# Side-chain changes in a minibinder for heat shock protein 15

The starting design is a 92-residue minibinder that lays four strands against an arginine-rich patch of helix and loop on heat shock protein 15.

Target sequence: MATPNKNDDDRVRLDKWLWAARFFKTRAMAKGAVEGGKVRYNTQRCKPGKLMEAGAELSIRLGLQEKIVVVDDVSDHRRGAAEAALLYHETEDSVKKREDMALQRKTMQASQLPPARRPSKKDRRDIDRFREHNGL

Starting design: GLPVTPAEEAYFERYAKRLLAELKAELERPTADEIIAFLRRRGFTITGVAEDDDGSIQVWATARIRNYRIDIEVLYMDGENDVNLDEAVRLQ

Predicted structure:
């Protein structure tokens, strides 16, 4: 049964929720990330003032990584890291995707063997040929 | 820095709660400068300050305690003070 407390007292902005969940250090950084398109709410771009709903799926770009999380608790209270982690859970697909990308990076790095000696300016062309062969 | 054990982390979580109790006893509605002074008297170095339109205040600080470095965040928001442990590491 839905409760009527989705009014003013429970209205939590996306940017403030991201900050409370510790995805960003400051409120300004969270707002900037949403404005910059690094955050999608249920697969759509949105404004920093988008109001949060439990069960929403967020895609959050954090540098080179992307996390897809489901909102478990709609709170704007920023607590310690353990309590902040209770506000969401990462999807199994998101975890698998990050693990697969990490494995792919290891496999790519392992296939790029350097020469027996440290590279020089001359050796740069040789390394590029090796990378073309191994990097496909 | 090396990761701390769960017991060490629990110790520093309790330390943060003691700091919170002291903060509440000394400052009911602090300014950023008052939070900074409170932390400096206790041996912390301030590493950042942020204030928002709603009057909320964040102050980040670090301290060395024996062979550990702890990083904390003092937060004042909606009339409440809080002290969050951001990180604890063992120094080599």

At the centre, binder Q58, L75 and M77 gather around target W19, while binder W60 rests on target K25 and T26. Acidic binder residues form salt bridges: D52 and D54 with target R27, E73 with R22 and R78, D82 with R79, and D86 with R22. Binder N84 lies against the target loop at R79 and G80.

All structures and outcomes here come from computation, with nothing measured in a laboratory. Each mutant is built on and compared with the reference, the best design so far.

## S56A, Q58M and E73K

What follows when two polar groups go and a charge is reversed?

Result: The mutant is inferior by the score, and its placement is uncertain. Binder S56 only grazes target R27, but methionine cannot reproduce Q58's hydrogen bonds to target W19 and the K25 backbone. Lysine at 73 is probably repelled by target R22 and R78.

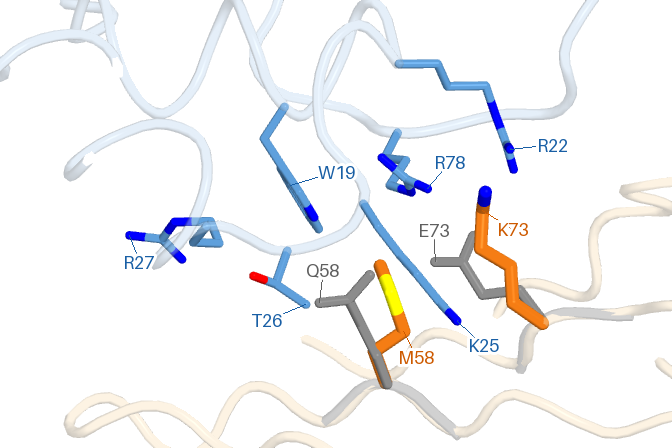
Q58M and E73K, overlaid on the reference pose near target W19, R22 and R78, with old side chains gray, new ones orange and target residues blue. The close-ups each come from a single predicted structure, whose polar contacts are dashed; some don't hold up in repeat predictions, and the text doesn't count them.

## D52Q, Q58F and W60E

How does the binder fare with a neutral 52, an aromatic 58 and an acidic 60?

Result: It comes out far behind in the prediction, without a reliable pose. The changes remove a charge paired with target R27, the amide bonded to W19 and the ring covering K25 and T26. Any of these losses could matter.

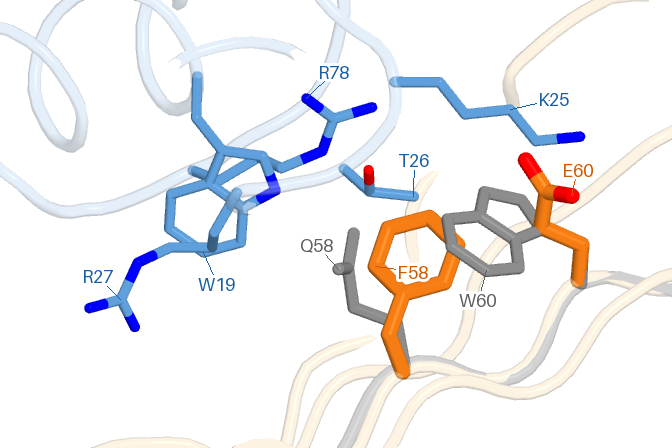
Q58F and W60E, overlaid on the reference pose beside target W19, K25 and T26.

## N84H

What does histidine do in place of asparagine on the fourth strand?

Result: By the score, this mutant is far inferior. Binder N84 touches target R79 and hydrogen-bonds to the G80 backbone. Histidine may be unable to match that geometry, though no dependable model shows where it goes.

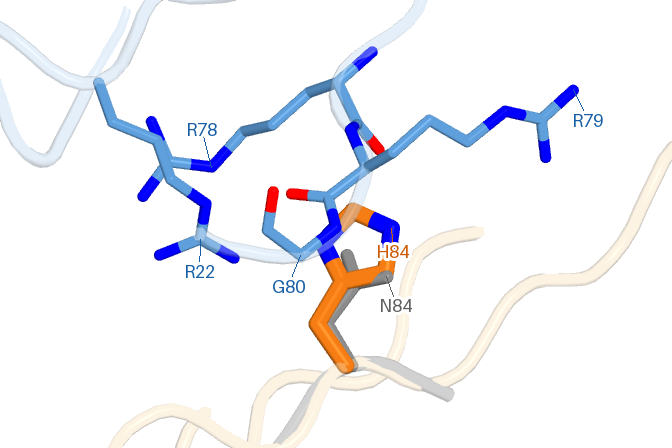
N84H, superimposed on the reference pose near target R79 and G80.

## D52L

How does leucine compare with aspartate on the first strand?

Result: Leucine falls far behind in the prediction, and the complex is poorly defined. Binder D52 both lies against target R27 and pairs with its charge. Leucine offers only nonpolar contact, which suggests that the acid matters here.

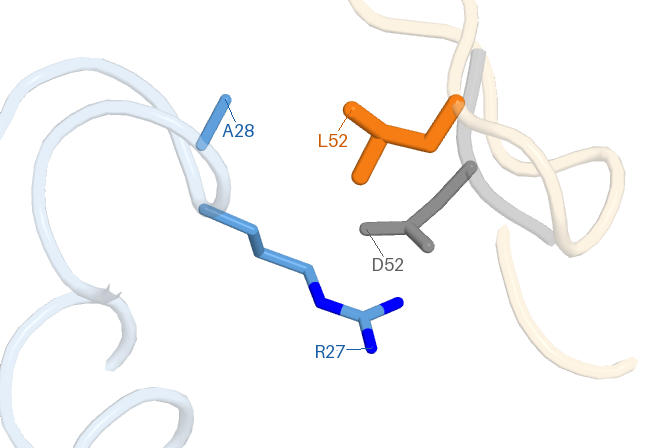
D52L with target R27 and A28.

## E73Y

What happens when tyrosine replaces glutamate on the third strand?

Result: The score marks the mutant as far inferior, and it cannot be placed with confidence. Binder E73 bridges target R22 and R78. An aromatic ring can stack on arginine, but that apparently does not replace a negative charge between two of them.

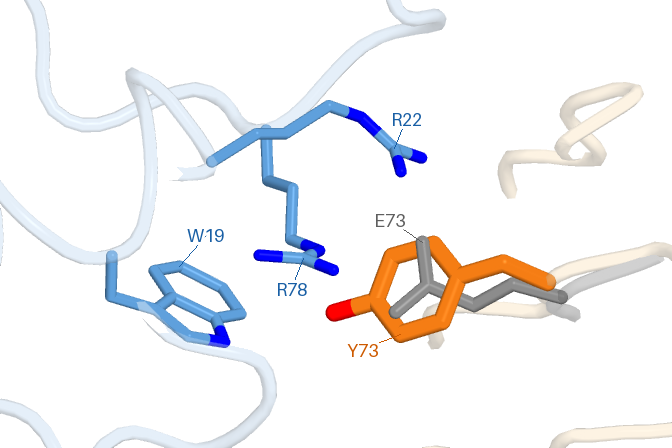
E73Y, laid onto the reference pose near target R22 and R78.

## A50V, L75V and D82H

What is the effect of two valines and a histidine?

Result: Together they come out far behind in the prediction, with no settled pose. Binder A50 only brushes target T26. Shortening L75 probably loosens contact with target W19 and R78, while D82H removes the acid facing R79, but the effects cannot be separated.

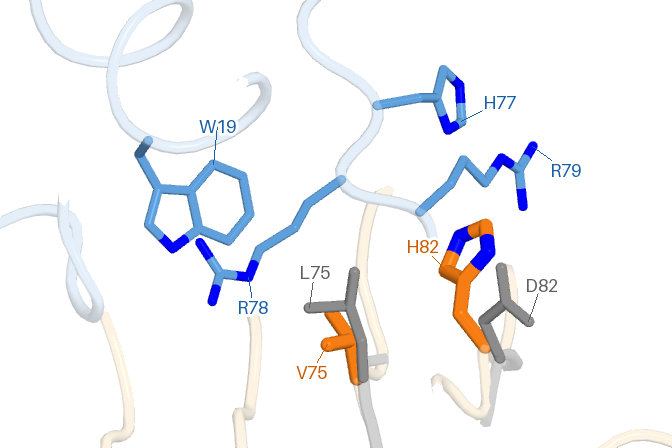
D82H and L75V, overlaid on the reference pose near target W19, R78 and R79.

## Q58T, W60Q and N84E

How do smaller residues at 58 and 60 combine with an acid at 84?

Result: The combination is far inferior by the score, and its contacts are uncertain. Threonine may fall short of Q58's hydrogen-bond partners, and glutamine lacks tryptophan's broad face for target K25 and T26. Any attraction between binder E84 and target R79 fails to compensate.

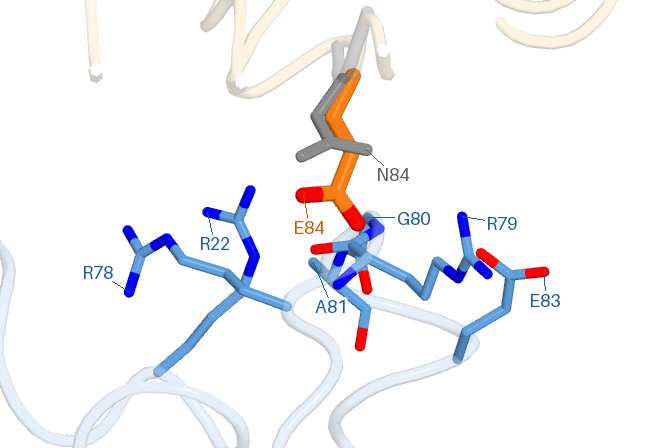
N84E, superimposed on the reference pose beside target R78, R79 and G80.

## D52F, Q58D and M77D

What if position 52 gives up its acid while 58 and 77 each gain one?

Result: The prediction puts this mutant far behind and finds no trustworthy arrangement. Phenylalanine cannot form a salt bridge with target R27. The aspartates would flank target W19, where shedding water from charged groups is likely to be costly.

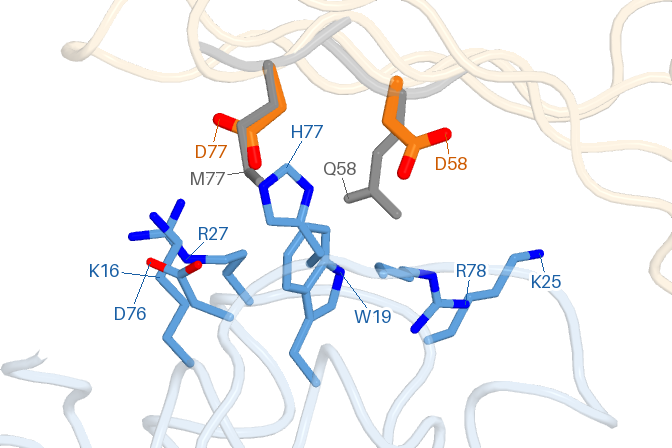
Q58D and M77D, laid onto the reference pose near target K16, W19 and K25.

## Q58M, L75E and E80Q

Where do methionine at 58, glutamate at 75 and glutamine at 80 leave the design?

Result: It is far inferior by the score, with its position unresolved. Binder E80 only skims target H77 and R79. Likelier causes are the loss of Q58's hydrogen bonds and a charge replacing the leucine against target W19.

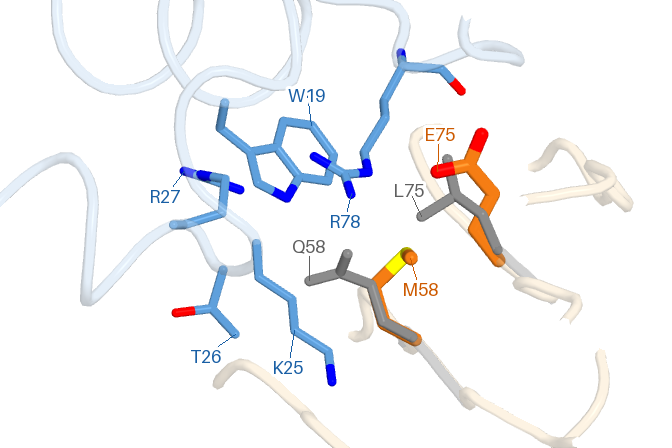
Q58M and L75E, overlaid on the reference pose beside target W19, K25 and R78.

## D82N, N84F and D86E

How does the fourth strand respond to three changes at once?

Result: The mutant lands far behind in the prediction and lacks a convincing pose. D82N removes the charge paired with target R79, N84F removes the amide bonded to G80, and D86E lengthens the acid facing R22. No single change can be blamed.

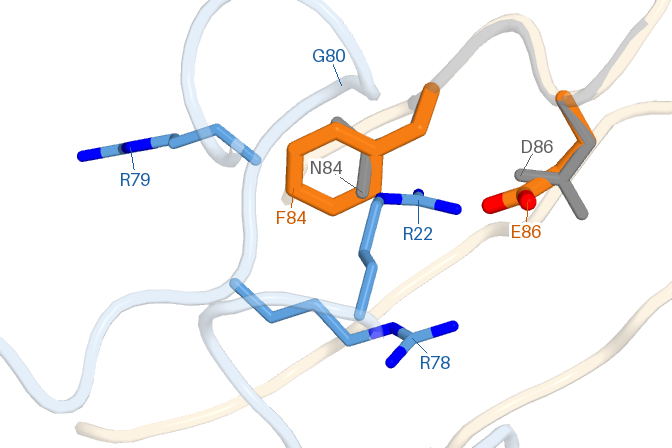
N84F and D86E, superimposed on the reference pose near target R22, R79 and G80.

## D52E

What does lengthening the acid at 52 by one carbon do?

Result: The mutant is superior by the score, so E52 is carried forward in a new reference. Glutamate still lies against target R27, although this model shows no salt bridge between them. Unlike leucine, it keeps the negative charge, but the contacts do not explain its advantage over aspartate.

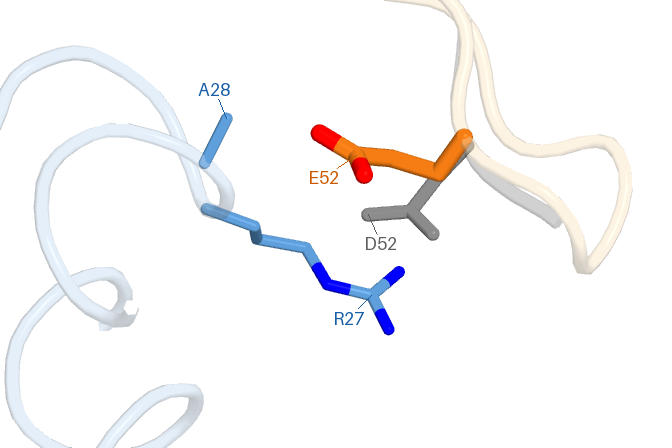
D52E beside target R27 and A28.

## Q58E, M77E and D86E

How do three glutamates fare against this basic surface?

Result: They come out far behind in the prediction, with no reliable placement. Binder Q58 and M77 both contact target W19, which probably accommodates charged neighbours poorly despite the surrounding arginines. D86E may also disturb the pairing with target R22.

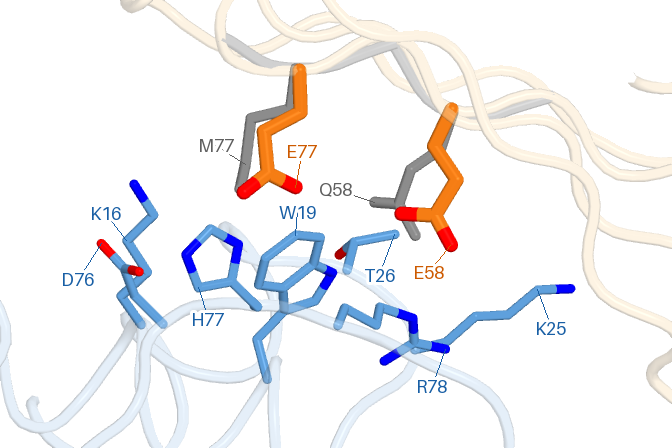
Q58E and M77E, laid onto the reference pose near target K16, W19 and K25.

## Q58V

What comes of exchanging glutamine 58 for valine?

Result: Valine is far inferior by the score and leaves the pose in doubt. Short, branched and nonpolar, it cannot hydrogen-bond to target W19 or the K25 backbone. This isolated change suggests that glutamine's reach, its amide or both are important.

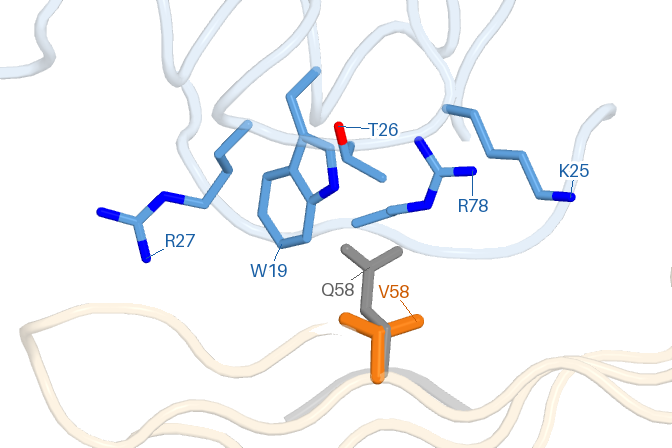
Q58V, overlaid on the reference pose beside target W19 and K25.

## E73R, D82N and N84E

What happens when charge is rearranged across the third and fourth strands?

Result: This mutant finishes far behind in the prediction, its contacts undetermined. In the current reference, binder D82 only grazes target R79, and N84 rests on R79 and G80 without its earlier hydrogen bond. Repulsion of binder R73 by target R22 and R78 is a plausible cause, though it is not tested alone.

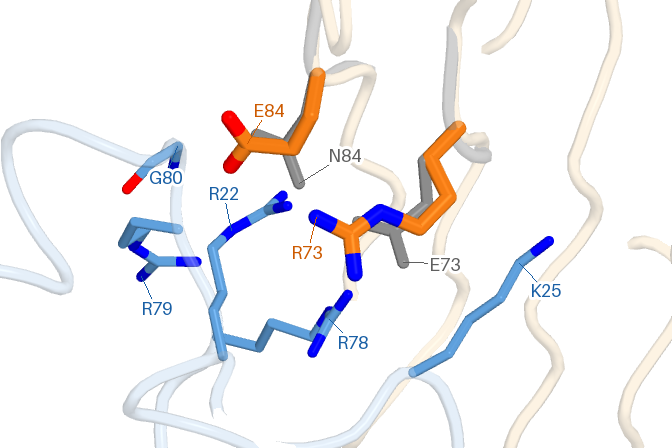
E73R and N84E, superimposed on the reference pose near target R22, R78 and R79.

## E9R, A50H and N84F

How does a charge reversal in the first helix combine with two new rings on the strands?

Result: The mutant comes out far ahead in the prediction, and all three changes enter the reference. Binder H50 sits against target T26, which alanine hardly reaches, and F84 covers target R79 and G80. Position 9 has no steady target contact before or after. Elsewhere, binder Q58 loses its hydrogen bond to target W19, and E73 loses its packing against target R78 while keeping the salt bridge.

Broader contact from the rings may explain the gain, but no change is isolated. N84F also appears, with D82N and D86E, in a far inferior mutant, so it is no guarantee.

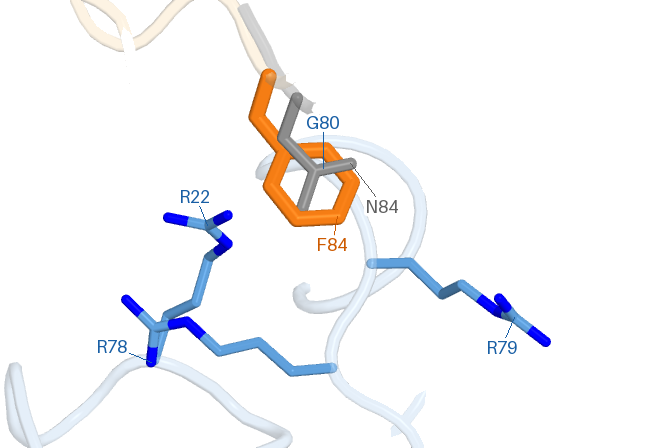
N84F with target R22, R78, R79 and G80.

## D86V

What does valine do in place of aspartate 86?

Result: By the score it is far inferior, and no clear pose emerges. The likely cost is the salt bridge to target R22, so the reference keeps D86.

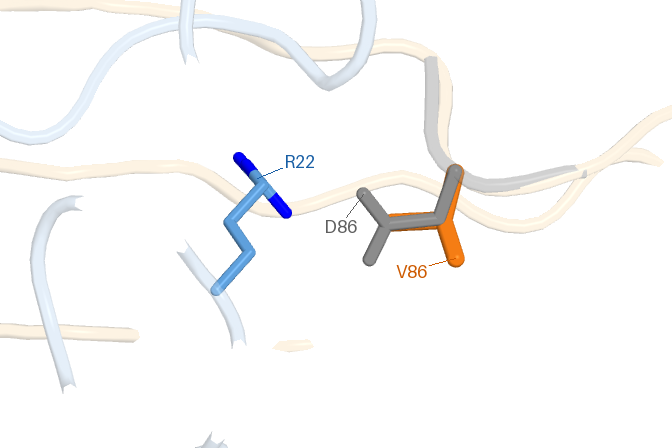
D86V, laid onto the reference pose beside target R22.

## The final design and what the target favors

The best design carries E9R, A50H, D52E and N84F, and is far superior to the start by the score.

Final sequence: GLPVTPAERAYFERYAKRLLAELKAELERPTADEIIAFLRRRGFTITGVHEEDDGSIQVWATARIRNYRIDIEVLYMDGENDVFLDEAVRLQ

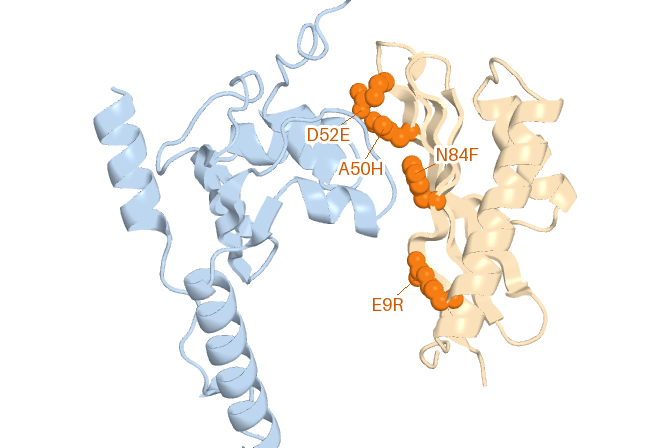
The whole final complex, with the target pale blue, the binder pale orange and side chains that differ from the start as orange spheres.

Its interface is confidently predicted. Target R27 forms salt bridges with binder E52 and D54 and a hydrogen bond with binder S56.

The predictions favor acids facing the target's arginines: binder E52 and D54 for R27, E73 for R22 and R78, D82 for R79, and D86 for R22. Single changes support this at 52, 73 and 86. Around target W19 they favor uncharged binder residues, namely nonpolar L75 and M77, and Q58, whose amide reaches the target K25 backbone. Rings complete the modelled interface, with binder H50 and W60 by target T26 and binder F84 on target R79 and G80, although the evidence for these, as for L75 and M77, comes from combined changes.

The predictions argue against removing or reversing the paired acids, putting acids beside target W19, shortening binder Q58, or placing histidine at binder position 84.